# Residue swaps in a nanobody against a DUF1572 protein

The target was a DUF1572 domain-containing protein from *Chengkuizengella*.

Target sequence: MGKHYLETVIQNFEGLKSLGERAIIQVDESHINFSENENSNSVSIIVKHLHGNMKSRWEHFLEVDGESSGRNRDSEFEGSIHTKEELFSIWNEGWDFVFNAIHNLEENDLNKIITIRSQPLTVIQAIQRQVSHYSYHVGQIVYLSKLLSSSWDSLSIPKGKSKEFNKRMMNKNT

Starting nanobody, numbered sequentially: QVQLQESGGGLVQAGGSLRLSCAASGSDIEDDVVGWYRQAPGKQREFVAISWGEKTIYAGSVKGRFTISRDNAKNTVYLQMNSLEPEDTAVYYCNVIANFRYYWGQGTQVTVSA

Folding the sequences together gives this model.
Amino acid sequence: MGKHYLETVIQNFEGLKSLGERAIIQVDESHINFSENENSNSVSIIVKHLHGNMKSRWEHFLEVDGESSGRNRDSEFEGSIHTKEELFSIWNEGWDFVFNAIHNLEENDLNKIITIRSQPLTVIQAIQRQVSHYSYHVGQIVYLSKLLSSSWDSLSIPKGKSKEFNKRMMNKNT
Amino acid sequence: QVQLQESGGGLVQAGGSLRLSCAASGSDIEDDVVGWYRQAPGKQREFVAISWGEKTIYAGSVKGRFTISRDNAKNTVYLQMNSLEPEDTAVYYCNVIANFRYYWGQGTQVTVSA
């Protein structure tokens, strides 16, 4: 039961990572730092924020508070990333913190208590908190990347081809 | 479920070339994101090249020296590695993103001697 939960968590995070990657592959490099106004975040800023969050929440998280004392959250929302290569490197490094932590978990760890900003929660609650948080930001990345791209290939189902896609998926299991 | 088998690794002197192959089975990968990653001893795995459709992205350290390609008829992904340097020494992994999941090969060792 707990082992299946951990496997499902890994699959959920892989799904989120893959969605963001497909979006980032398509966004024009000239637009990765674009923001509509001072209140909105570029794709680059969202990736920097995710990286800082992932490092803070997951690195040594069974031993130390999930809001790292060395984290500079404000800097995650400043500056820019200059190339898609750099963007991918930061993206992958962030997700490595997540997967390294989850892969090192055992079933007996799931009910252990950790803290984030001194507030207690179980490992299960911490995992679910980050599933929600990363889903939110990946959704932002997908939306912005599509909005800013000169051409766009669907991340899952091509526009107007739901029946064809469903048929293909059903046949893969026969 | 995609199964991946890498080949083509080995020992080569600096300045030399290698071509890695990654044969996919279990599913057609034509429409999937494919890539090559590498991991040197004591380091985290890093991306080398990613391809989807007509779009490619290379790590800066390999840009101009390495070329990712694919042969959809053979369901195979390639990495042509030219002008190899000792810093390119690593285990190279083929990767495919299919059905919202990452599939990895077992890896192939590339060793570049000075």

All structures and binding changes here were predicted by a model, not measured.

## Step 1: A59->H/Y102->R

Binder A59 (CDR2) grazed target E85, while Y102 (CDR3) lay against target E14, K17, S18 and E21, hydrogen-bonding to E21 and the S18 backbone. Predicted binding was greatly reduced. The model could not place the variant reliably, and neither swap could be blamed alone.

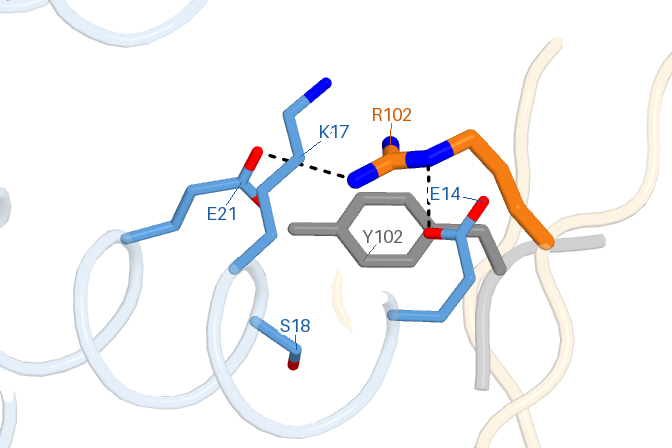
Y102->R near target E14, K17, S18 and E21, with the old side chain gray, the new one orange and target residues blue. Here and below, any dashes link polar atoms that lie close in one sampled model; a bond that most other predictions lack is treated as absent in the text.

## Step 2: N99->G/Y102->F

In CDR3, N99 brushed target M169 and K172, and Y102 made the hydrogen bonds just described. The pair was predicted to be strongly deleterious. No dependable complex emerged, and either the missing hydroxyl or a looser, glycine-bearing loop could have contributed.

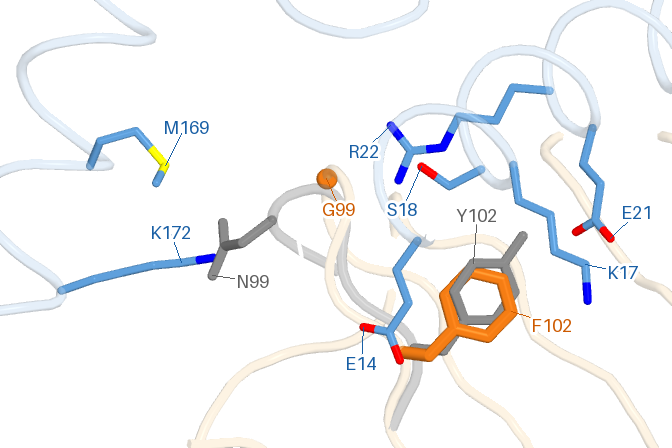
N99->G/Y102->F laid onto the parent's pose, with target E14, K17, S18, E21, M169 and K172.

## Step 3: I50->M/I97->K/R101->Y

Binder I50 (CDR2) rested on target I25 and F88. In CDR3, I97 touched target S18 and hydrogen-bonded through its backbone to R22, while R101 met target Q11. This variant was less likely to bind, by the model. Its placement was uncertain, though a lysine beside target R22 might have been repelled.

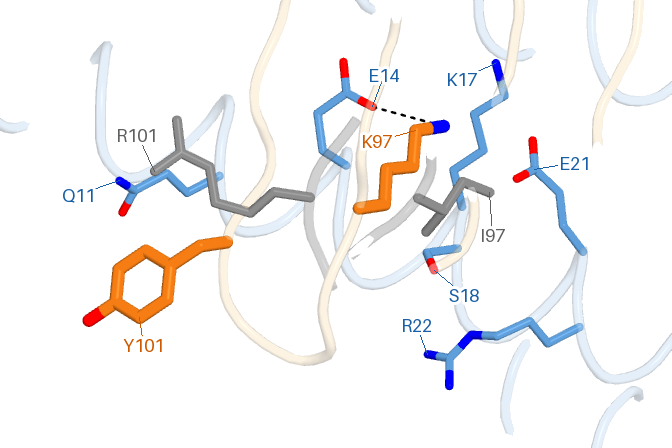
I97->K/R101->Y with target Q11, E14, S18, E21 and R22.

## Step 4: I97->L

This swap altered only the branching of binder I97, next to target S18 and R22. It was predicted to impair binding severely. With no trustworthy pose, contacts could not explain why so conservative a change cost so much.

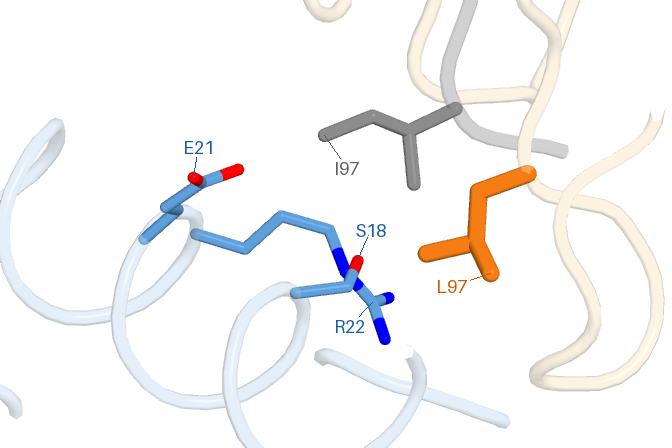
I97->L beside target S18, E21 and R22.

## Step 5: I57->L/I97->D

Binder I57 (CDR2) sat against target I25, K84 and F88, and I97 still adjoined target S18 and R22. Predicted binding was improved, and this variant replaced the starting design as the parent.

D97 kept the backbone bond to target R22, added a salt bridge with it and hydrogen-bonded to S18. L57 retained target K84 and F88, but both it and binder V33 lost I25. Binder K55 gained a salt bridge to target D153, and N99 settled against target M169. Pairing an acid with R22 was a plausible source of the gain, although the swaps were not separated.

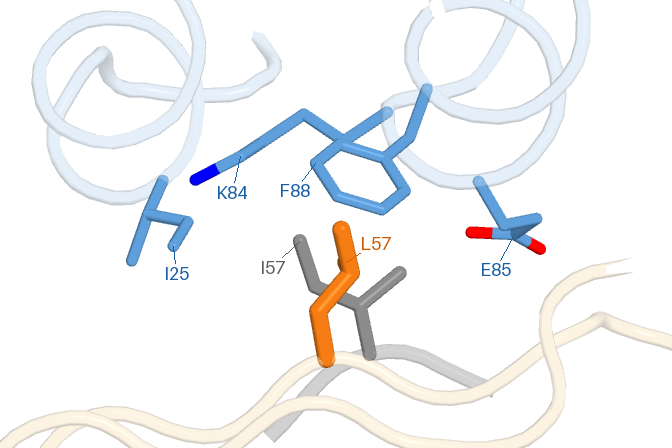
I57->L among target I25, K84, E85 and F88.

## Step 6: K55->R

Binder K55 (CDR2) lay along target I25 and Q26 and paired with D153. Arginine was predicted to be neutral, so the parent stayed. It kept those contacts and added a hydrogen bond to Q26, while binder F47 lost touch with target E85. Either long, positive side chain seemed to serve.

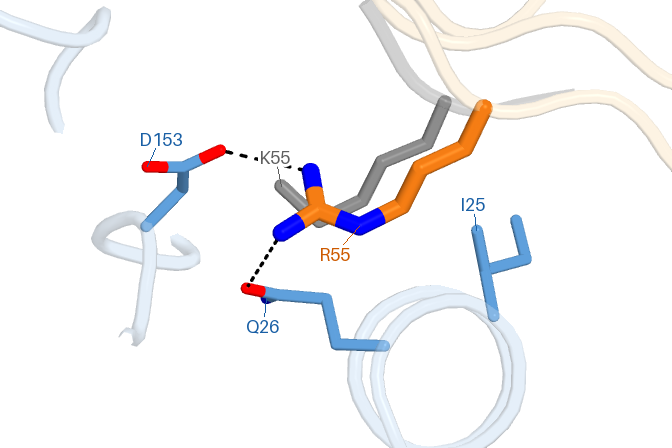
K55->R with target I25, Q26 and D153.

## Step 7: D28->S/L57->V

Binder D28 (CDR1) made a backbone hydrogen bond to target K172, and L57 leaned on target K84 and F88. By the model, the variant was far less likely to bind. It had no reliable pose. Valine may have been too short to fill the space, or removing a negative charge near K172 may have hurt.

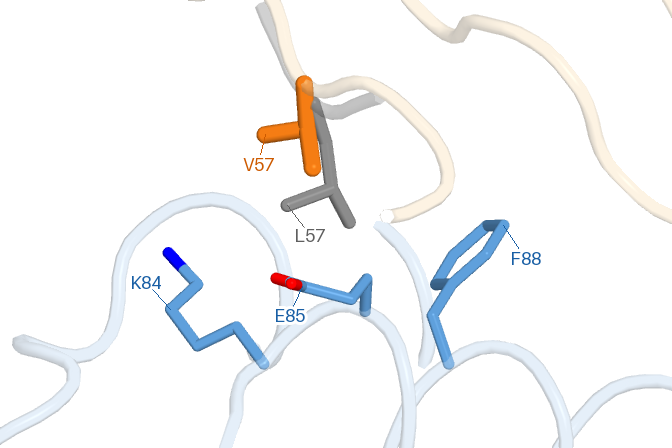
L57->V laid onto the parent's pose, near target K84, E85 and F88.

## Step 8: Y102->F

This swap removed only the hydroxyl of binder Y102, which touched target E14, K17 and S18 and hydrogen-bonded to E21 and the S18 backbone. Predicted binding was sharply reduced. The model found no convincing arrangement, but the result suggested that an aromatic ring at this charged spot depended on its polar tip.

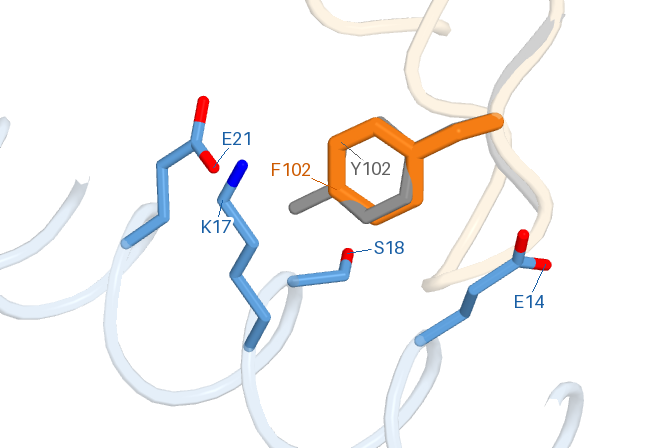
Y102->F laid onto the parent's pose, beside target E14, K17, S18 and E21.

## Step 9: I50->K/K55->L/D97->N

Binder I50 covered target I25 and F88, K55 paired with target D153, and D97 bonded to target S18 and R22. Together the swaps were predicted to be highly deleterious. No pose could be trusted. They removed the charges behind two salt bridges and put a charge at a hydrophobic patch, any of which might have mattered.

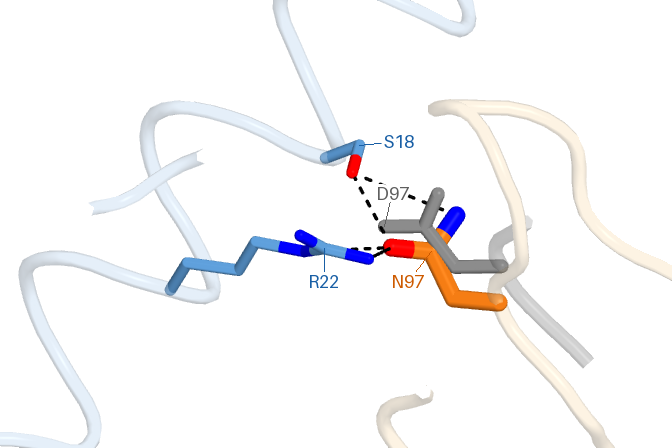
D97->N next to target S18 and R22.

## Step 10: G53->K

Binder G53 (CDR2) had no consistent contact with the target. Lysine was predicted to improve binding and was carried into the new parent. It reached target D153, already the partner of binder K55. No new salt bridge appeared, so added contact and general attraction to the acid were the likely explanation.

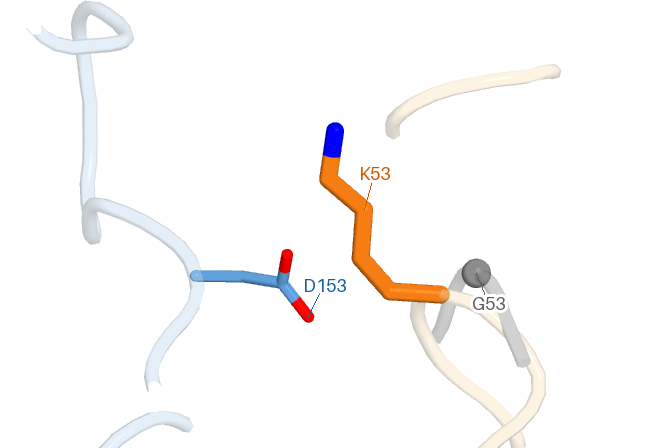
G53->K near target D153.

## Step 11: F100->R

Binder F100 (CDR3) nestled against target S18, L19 and R22. Predicted binding was essentially unchanged, and the parent was kept. Arginine touched target G15 instead. The ring therefore seemed dispensable, though the contacts did not show what offset its loss.

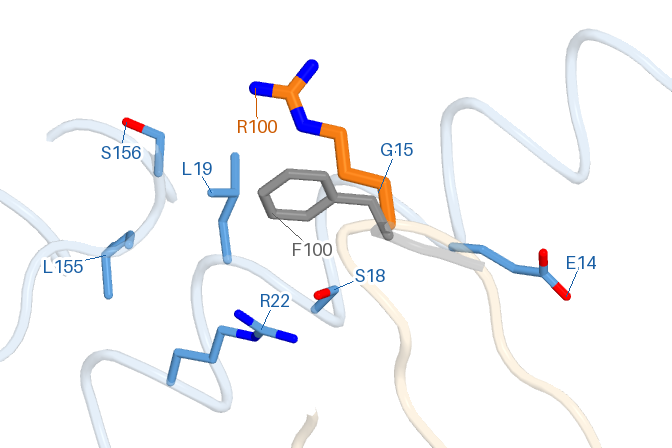
F100->R with target G15, S18, L19 and R22.

## Step 12: V33->H

Binder V33 (CDR1) sat against target R22. Histidine was predicted to impair binding. It only skimmed target E21 and R22, and binder R101 lost the parent's salt bridge to target E14. The larger, polar ring probably fitted less well than compact valine.

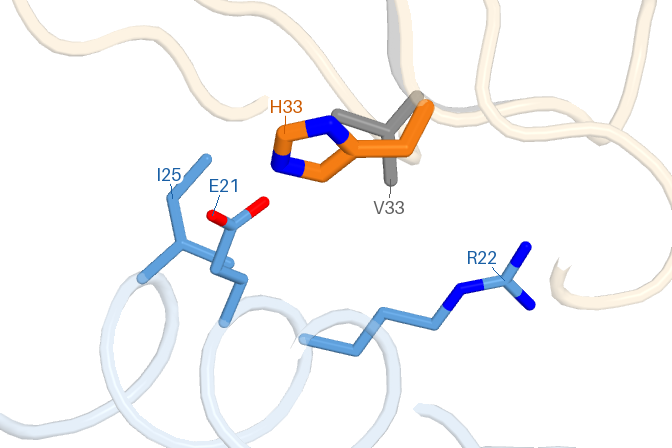
V33->H near target E21, R22 and I25.

## Step 13: I50->S/L57->Y/Y102->E

Binder I50 touched target I25 and F88, L57 touched target K84, E85 and F88, and Y102 held its place by target E21. The model rated this variant much less likely to bind. It could not be positioned with confidence. Poorer coverage of F88, or repulsion between the new glutamate and target E14 and E21, could have been responsible.

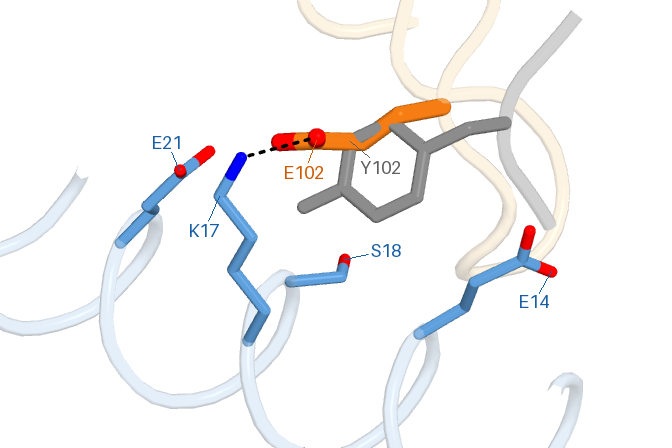
Y102->E with target E14, K17, S18 and E21.

## Step 14: Y58->Q/N99->Q/R101->I

Binder Y58 (CDR2) grazed target E85, N99 rested on target M169, and R101 touched target Q11 and formed a salt bridge with E14. Predicted binding was reduced.

Q58 remained marginal and Q99 added contact with target K172, but I101 found no lasting partner. Framework R45 also lost its salt bridge to target D96. The two missing charge pairs offered the likeliest reason, though no swap was isolated.

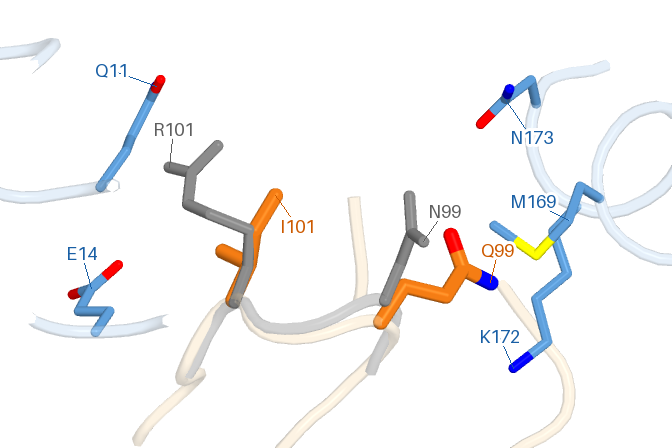
N99->Q/R101->I with target Q11, E14, M169 and K172.

## Step 15: W52->L/L57->I

Binder W52 (CDR2) spanned target R22, Q26 and L155, while L57 met target K84, E85 and F88. The combination was predicted to be deleterious.

L52 reached only target I25 and Q26, and I57 traded F88 for I25. Binder K55 exchanged its salt bridge to target D153 for hydrogen bonds to Q26 and S151, and binder R45 lost its pairing with target D96. Giving up the broad tryptophan ring may have shifted the interface.

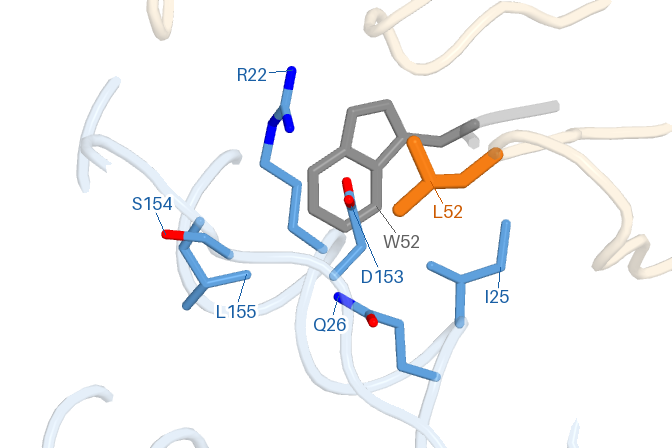
W52->L with target R22, I25, Q26 and L155.

## Step 16: K55->R/L57->I/Y102->L

Binder K55 lay by target I25, Q26 and D153, L57 by target K84, E85 and F88, and Y102 hydrogen-bonded to target S18 and E21. Predicted binding was improved, and all three swaps were kept.

R55 held the D153 salt bridge and hydrogen-bonded to Q26, and I57 touched I25, K84 and F88. L102 gave up the tyrosine's hydrogen bonds and lay against target E14 and F99. Framework Y37 and Q44 gained hydrogen bonds to target N92 and the E93 backbone, respectively. Binder W52 lost target L155, and binder D97 no longer sat close to the like charge of target E21.

Leucine perhaps found a hydrophobic footing that the flat phenylalanine ring could not. Still, no single swap could be credited, and K55->R alone had been neutral.

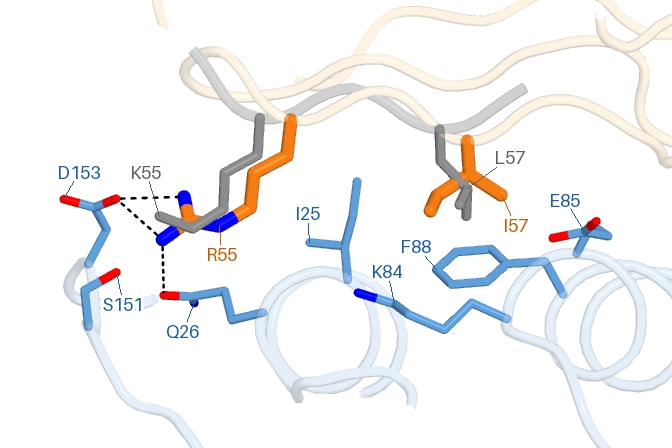
K55->R/L57->I with target I25, Q26, K84, F88 and D153.

## What the predictions favored

The best design came from step 16 and differed from the start by G53->K/K55->R/I97->D/Y102->L. Its modelled interface was confident and its predicted binding greatly improved.

Final sequence: QVQLQESGGGLVQAGGSLRLSCAASGSDIEDDVVGWYRQAPGKQREFVAISWKERTIYAGSVKGRFTISRDNAKNTVYLQMNSLEPEDTAVYYCNVDANFRLYWGQGTQVTVSA

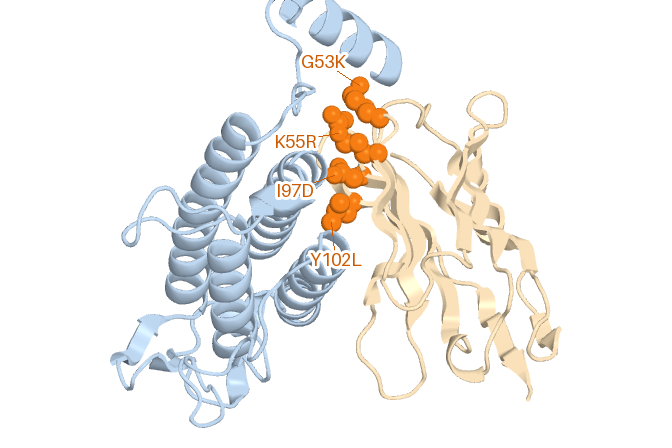
The final complex, with the target pale blue, the binder pale orange and side chains that differ from the start as orange spheres.

The predictions favored matching the target's charges: aspartate at binder 97 for target R22 and S18, lysine at 53 and lysine or arginine at 55 for target D153, and arginine at 101 for target E14. Binder D31, R45 and K63 added salt bridges to target R168, D96 and E85, though these positions were never varied.

Hydrophobic coverage of target I25 and F88 came from binder F47, I50, W52 and isoleucine or leucine at 57, with compact V33 against target R22. Position 102 suited tyrosine bonding to target E21 or, alongside R55 and I57, leucine against target F99. Position 100 accepted phenylalanine or arginine.

The clearest swaps to avoid were those predicted to hurt on their own: V33->H, I97->L and Y102->F. Replacing binder I50, shrinking W52, removing salt-bridging charges or putting a charge at 102 also fared poorly, but only in combinations, so those warnings were less certain.